Designing an antibody Fv against a Brevundimonas oxidoreductase

The target is an oxidoreductase from Brevundimonas sp., or possibly one domain of it: MGRYRLQLHDGPASPVVTETLDVSADGDALDLARIVLLSTSNYTHAEVYRGPALIGALERDSYSRS

The starting Fv has these VH and VL sequences: VH: QVQLQQSGAELMKPGASVKISCKATGYTSIVMYIEWVKQRPGHGLEWIGEILIFLGLANYNEKFKGKATFTADTSSNTAYMQLSSLTSEDSAVYYCARQNSRNGDEVYYWGQGTSVTVSS VL: DIKMTQSPSSMYASLGERVTITCKASQDIDDELSWFQQKPGKSPKTLIYRASNLADGVPSRFSGSGSGQDYSLTISSLEYEDMGIYYCLQHFELPLTFGSGTKLEIK

Modelled complex:
Amino acid sequence: MGRYRLQLHDGPASPVVTETLDVSADGDALDLARIVLLSTSNYTHAEVYRGPALIGALERDSYSRS
Amino acid sequence: QVQLQQSGAELMKPGASVKISCKATGYTSIVMYIEWVKQRPGHGLEWIGEILIFLGLANYNEKFKGKATFTADTSSNTAYMQLSSLTSEDSAVYYCARQNSRNGDEVYYWGQGTSVTVSS
Amino acid sequence: DIKMTQSPSSMYASLGERVTITCKASQDIDDELSWFQQKPGKSPKTLIYRASNLADGVPSRFSGSGSGQDYSLTISSLEYEDMGIYYCLQHFELPLTFGSGTKLEIK
Repeated sequence: MGRYRLQLHDGPASPVVTETLDVSADGDALDLARIVLLSTSNYTHAEVYRGPALIGALERDSYSRS
Repeated sequence: QVQLQQSGAELMKPGASVKISCKATGYTSIVMYIEWVKQRPGHGLEWIGEILIFLGLANYNEKFKGKATFTADTSSNTAYMQLSSLTSEDSAVYYCARQNSRNGDEVYYWGQGTSVTVSS
Repeated sequence: DIKMTQSPSSMYASLGERVTITCKASQDIDDELSWFQQKPGKSPKTLIYRASNLADGVPSRFSGSGSGQDYSLTISSLEYEDMGIYYCLQHFELPLTFGSGTKLEIK
């Protein structure tokens, strides 16, 4: 069971918020990050790290933005 | 800035169940894990498990599966731990804790603790 | 599970003395280690996060160091208020695991 860092932001000049995800696999971390990003309108971007490694990056497209 | 307020002390009989609450105030997040920790005199600190309040997702230390059950109320940012089939081994102070993740500050903040005493 | 071996289990030190407490992890934990201080009747208080970062409001006489499997907490000049029990915690992977604690007393 790994601990991942989720970084959320609303573009290059916006503040970054970092959260922890506790899941067993990289895919699960990305799935949870997607749920988090879609559960709020505060952020448009999410990056997921395992230690120093970037696992993936997600962006809410303009069609999904509420 | 994060604050965790726990429910009060409990005096319980063997075989009963008890439910402890932990309310988070201050900065909160939809990705908010609440950690549960047991401290018995002379036994240090033991991690019981955690719950992600927003989704109700729980991870348990294998040692506490069947003993502890986590629930949460997202509307009040409150986590709950129920301890079942109480014995004298369950007499302890129980803490909730949360790692602050705002602005890269990864400090753990701790609730004040809840004393559970199991006696005949 | 990652085992955290903390030493010493207890120690006596004089005021003004340099104190060092160690934790060894059973595997590399990539600096995902916190140090806590617990005074009698109180909840734990974070001193250090991510091995070497001083938490806000913690006196500068406290410092953390190490990497990989080997980590240390240092008090550069011991004060009376530093008496208590010190714990390390690895938060690299679940289950989270604590060191067994170090009781620090003034001689």

The target site combines strand residues (G2, R3, R5, V17 to D22, R50), a helical face (L32, I35, V36, S39) and loop residues M1, G51 and P52. Numbering is sequential along each chain, and antibody residues carry a VH or VL prefix. All structures and outcomes here are computed, and none is measured. Each mutant is compared with the baseline, the best design so far.

What happens with VH E50R and VH F54V? The mutant ranks worse. VH E50 lies against the target's like-charged D22, while VH F54 has no stable contact. Arginine might seem a better partner for D22, but it could also repel the target's R3. No reliable complex emerges, so the cause stays open.

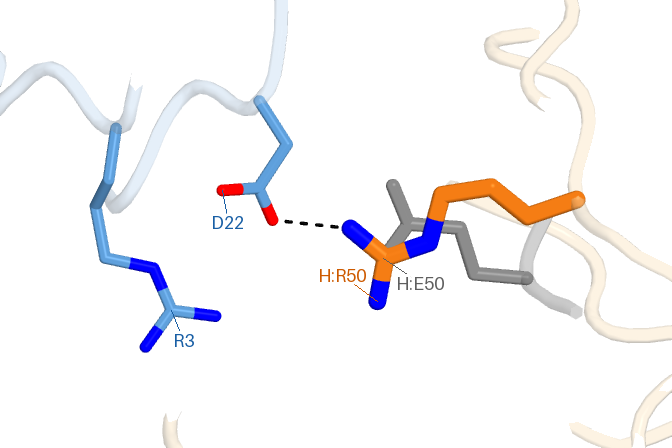
VH E50R near target R3 and D22, with the old side chain gray, the new one orange and target residues blue. Throughout, dashed lines are the polar contacts of just the one model drawn; a bond that most other predictions lack is treated as absent in the text.

How do VH Y33F and VL F92G fare? They are predicted to diminish binding. VH Y33, in CDR-H1, rests on target T20, L21 and D22 and hydrogen-bonds to the D22 backbone, whereas VL F92 only grazes R3. Losing the tyrosine hydroxyl may matter, but the placement is uncertain and neither change is isolated.

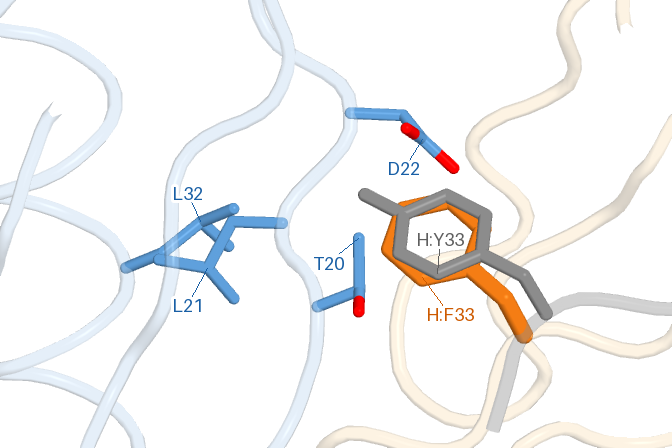
VH Y33F with target T20, L21, D22 and L32.

What about VH S101L with VL H91D? Predicted affinity rises, and both changes enter the baseline. In CDR-H3, serine's hydrogen bonds to target T18 and E19 give way to leucine packing along T18, E19 and T20. VL 91 goes from brushing R3 to a backbone hydrogen bond with it, although VH E35 and VH Y108 lose their bonds to R3. Broader packing or added negative charge near the arginine could be responsible.

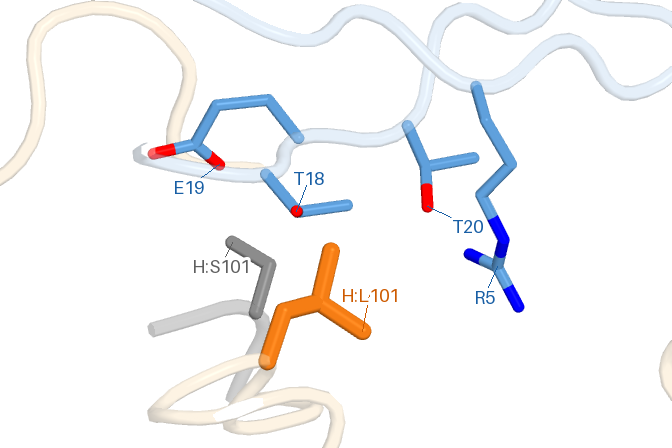
VH S101L with target R5, T18, E19 and T20.

What does VH Q99E do? It ranks better and is carried forward. This CDR-H3 glutamine skims target R3 and T20, and glutamate skims only R3, so direct contacts do not explain the gain. Longer-range attraction to R3 and R5 is a plausible reason.

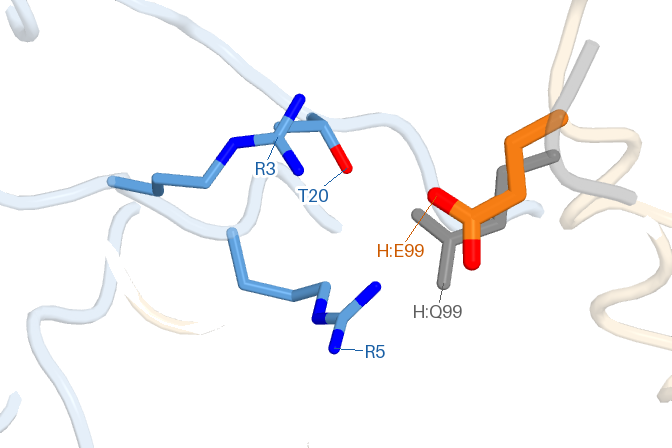
VH Q99E with target R3, R5 and T20.

How does VH I30R compare? Predicted affinity falls sharply. Isoleucine sits against V36 on the target helix, while arginine leaves that contact and hardly reaches S39. VL L94 also loses its backbone bond to M1. A long, charged side chain seems ill suited to this nonpolar spot.

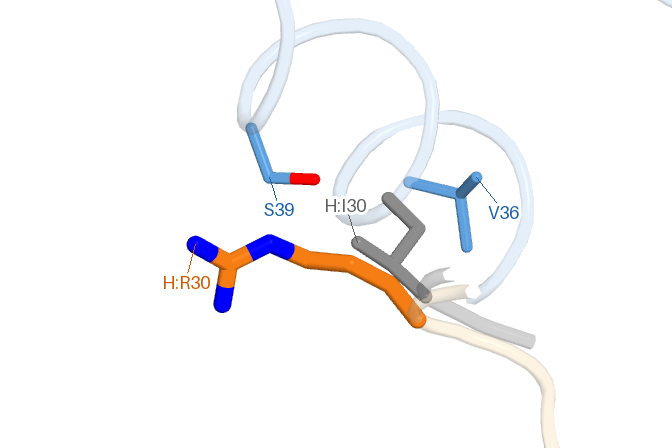
VH I30R with target V36 and S39.

And VH Y33F alone? The calculation strongly disfavors it, and the Fv cannot be placed reliably. Phenylalanine keeps the ring but lacks the hydroxyl, which suggests that the hydrogen bond to the target's D22 backbone is an anchor.

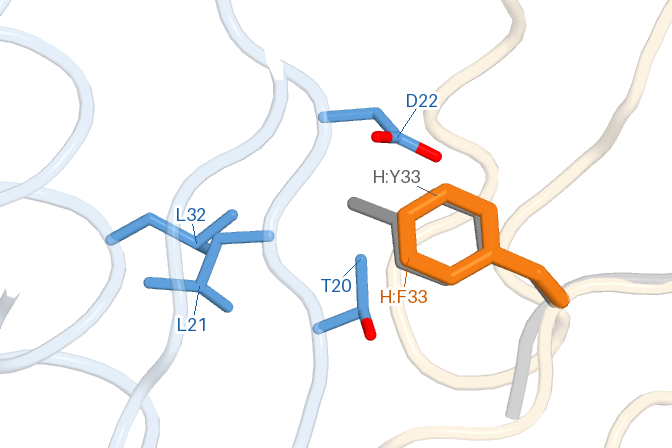
VH Y33F laid onto the baseline's pose, with target T20, L21, D22 and L32.

What follows from VH N59H? The mutant is inferior by the score. In CDR-H2, asparagine touches target M1 and hydrogen-bonds to the D22 backbone; histidine touches both without that bond. Elsewhere, bonds to R3 rearrange, VL F92 gains one to R50 and VH L52 leaves L32, so no single cause stands out.

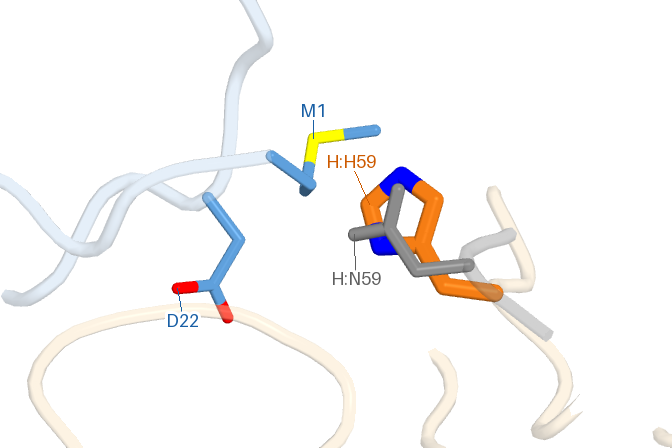
VH N59H with target M1 and D22.

What of VH Y27H together with VH N59Y? The pair ranks worse. VH 27 loses its faint touch on target E19. VH Y59 lies against M1 and D22 and keeps the hydrogen bond to the D22 backbone, but VL L94 loses its bond to M1. Preserving the D22 bond is apparently not enough, though either change could be at fault.

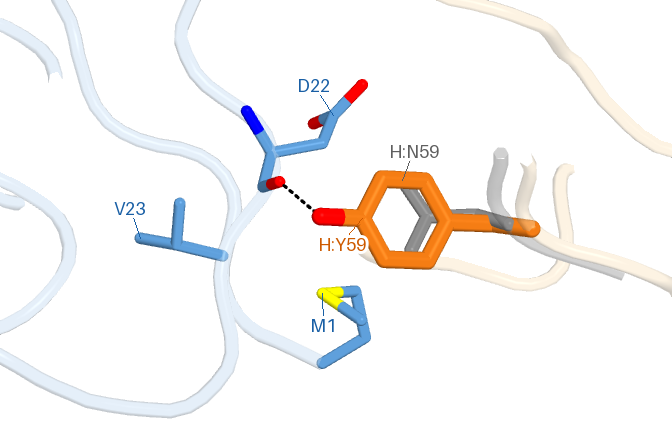
VH N59Y with target M1, D22 and V23.

Where do VH I30L and VH L101R lead? Predicted affinity is about level, and the baseline stays. VH L30 keeps target V36 and extends to S39 and T40. VH R101 hydrogen-bonds to T20, but gives up packing on T18 and E19 and approaches the like-charged R3. Gains and losses may cancel.

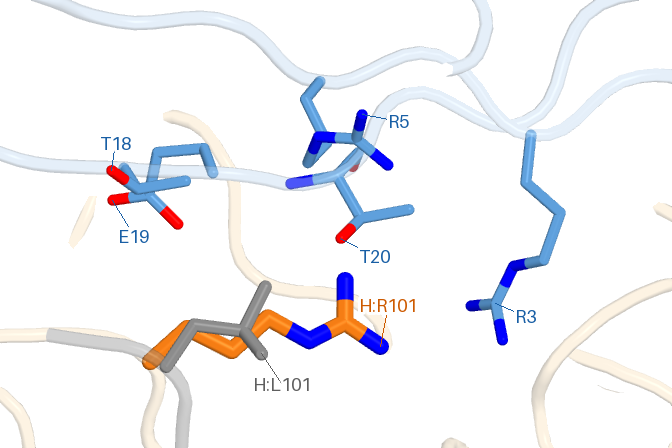
VH L101R with target R3, R5, T18, E19 and T20.

How does VH Y33D perform? It ranks far worse, with no dependable model of the complex. Aspartate is probably too short to reproduce tyrosine's packing and hydrogen bond at target D22, and it brings a negative charge toward that acidic residue.

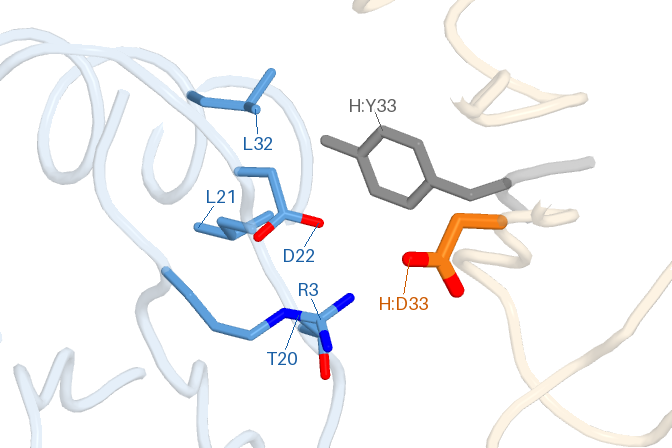
VH Y33D with target R3, T20, L21, D22 and L32.

What comes of VH Y33G and VH L55I? They are predicted to diminish binding greatly, and the pose becomes uncertain. Glycine removes the whole side chain that meets target D22, while isoleucine reshapes a CDR-H2 residue resting on I35. The other mutants make the missing tyrosine the likelier cause, but VH L55I is never tried alone.

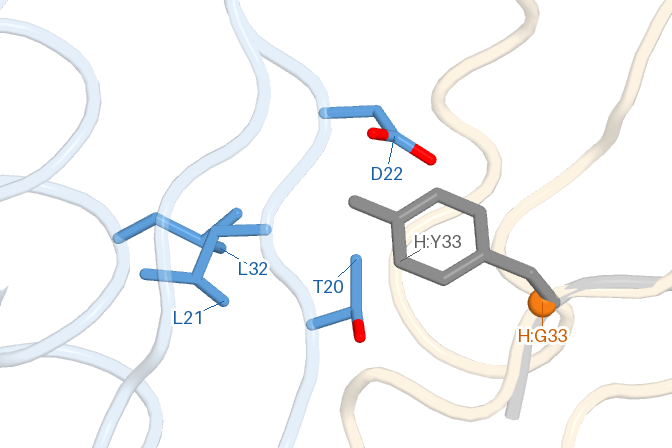
VH Y33G with target T20, L21, D22 and L32.

And VH Y33W with VL L94I? This mutant is far inferior by the score and has no trustworthy pose. VL L94, in CDR-L3, pairs backbones with target M1 and nestles against M1, R3 and D22. Isoleucine's earlier branching might disturb that fit, or bulky tryptophan might fail to reproduce tyrosine's bond to D22.

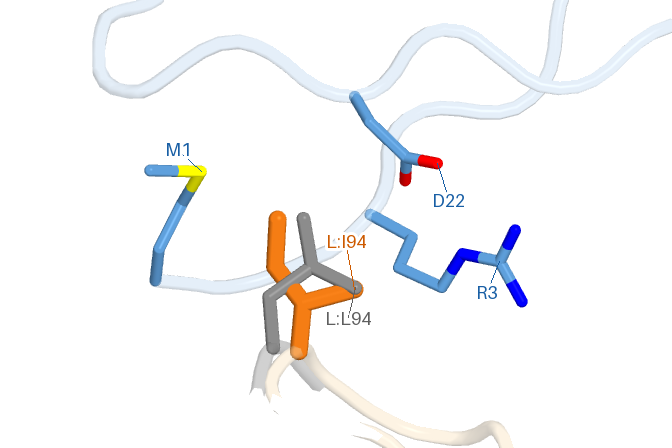
VL L94I with target M1, R3 and D22.

What is the effect of VH Y33H and VL L96M? Predicted affinity falls steeply, again without a convincing complex. VL L96 makes only glancing contact with target R3. Histidine can form hydrogen bonds, but its shorter reach may miss the D22 backbone, although methionine could share the blame.

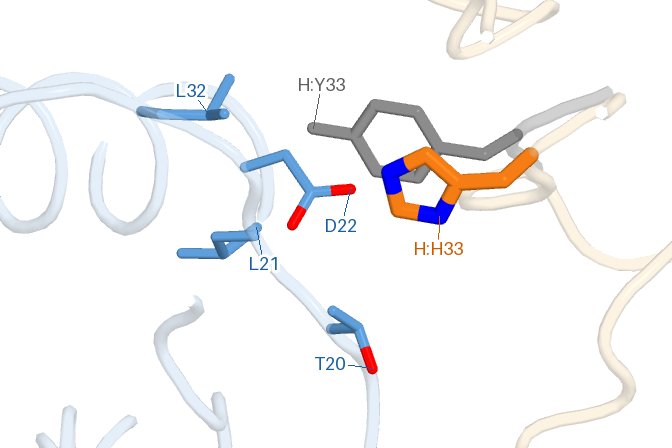
VH Y33H laid onto the baseline's pose, with target T20, L21, D22 and L32.

How do VH S29N and VL D30Y turn out? They are predicted to boost binding, and both join the baseline. VH N29 keeps serine's hydrogen bond to target E19. In CDR-L1, tyrosine settles on P52, where aspartate had no lasting contact. Salt bridges form from VH E35 to R3 and from VH E99 to R3 and R5, while VH L52 leaves L32 and VH N59 and VL D91 lose hydrogen bonds. Ring-on-proline packing and better charge pairing may both help, but neither change can be credited alone.

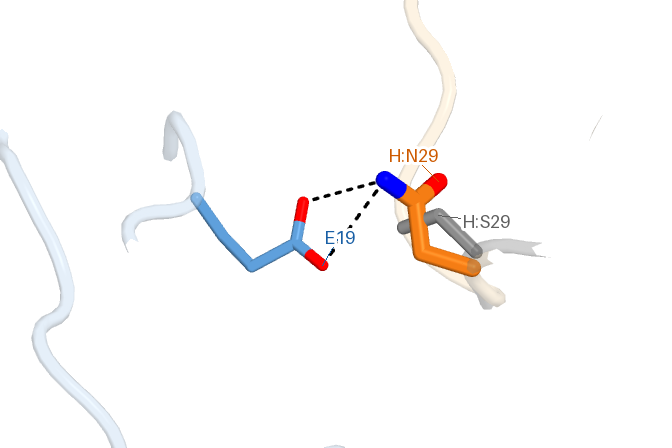
VH S29N with target E19.

What does VH N59F bring? It ranks about the same and is not kept. Asparagine now only packs against target M1, and phenylalanine does likewise, which may explain the tolerance. VH R102 loses its bonds to T18 and E19 with little net effect.

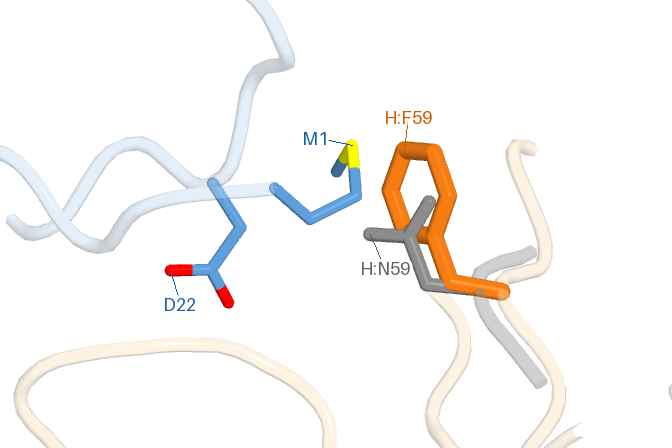
VH N59F with target M1 and D22.

The best design overall ranks far better than the start and has a confidently predicted interface. It carries VH S29N, VH Q99E, VH S101L, VL D30Y and VL H91D: VH: QVQLQQSGAELMKPGASVKISCKATGYTNIVMYIEWVKQRPGHGLEWIGEILIFLGLANYNEKFKGKATFTADTSSNTAYMQLSSLTSEDSAVYYCARENLRNGDEVYYWGQGTSVTVSS VL: DIKMTQSPSSMYASLGERVTITCKASQDIYDELSWFQQKPGKSPKTLIYRASNLADGVPSRFSGSGSGQDYSLTISSLEYEDMGIYYCLQDFELPLTFGSGTKLEIK

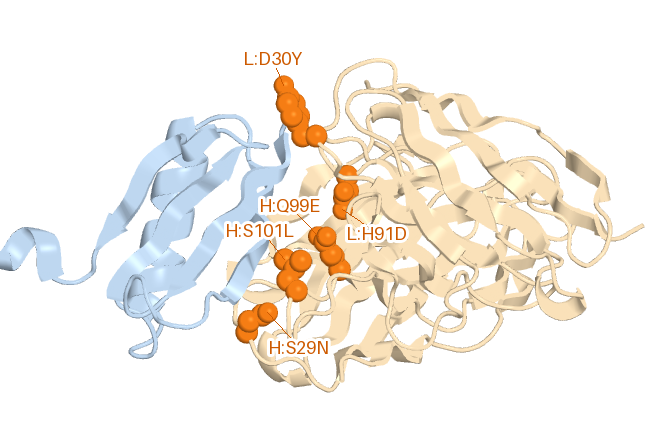
The final complex, with the target pale blue, the binder pale orange and side chains that differ from the start as orange spheres.

What does this target want from a binder? The predictions favor tyrosine at VH 33, lying along target T20 to D22 and bonding to the D22 backbone. They favor nonpolar side chains at VH 30 and VH 31 against V36, and acidic ones facing R3 and R5, most clearly VH E99, joined by VH E35, VH E50, VL E32 and VL D91. In the final model, VH N29 and VH R102 hold E19, VL L94 pairs with the M1 backbone, and VL F92 and VL E93 meet R50. Leucine at VH 101 along the strand and tyrosine at VL 30 on P52 are favored too, though each arrives with a partner change.

The calculations argue against replacing VH Y33, even with another aromatic residue, and against arginine at VH 30. Larger rings at VH 59 show no predicted benefit, and added positive charge near R3 deserves caution.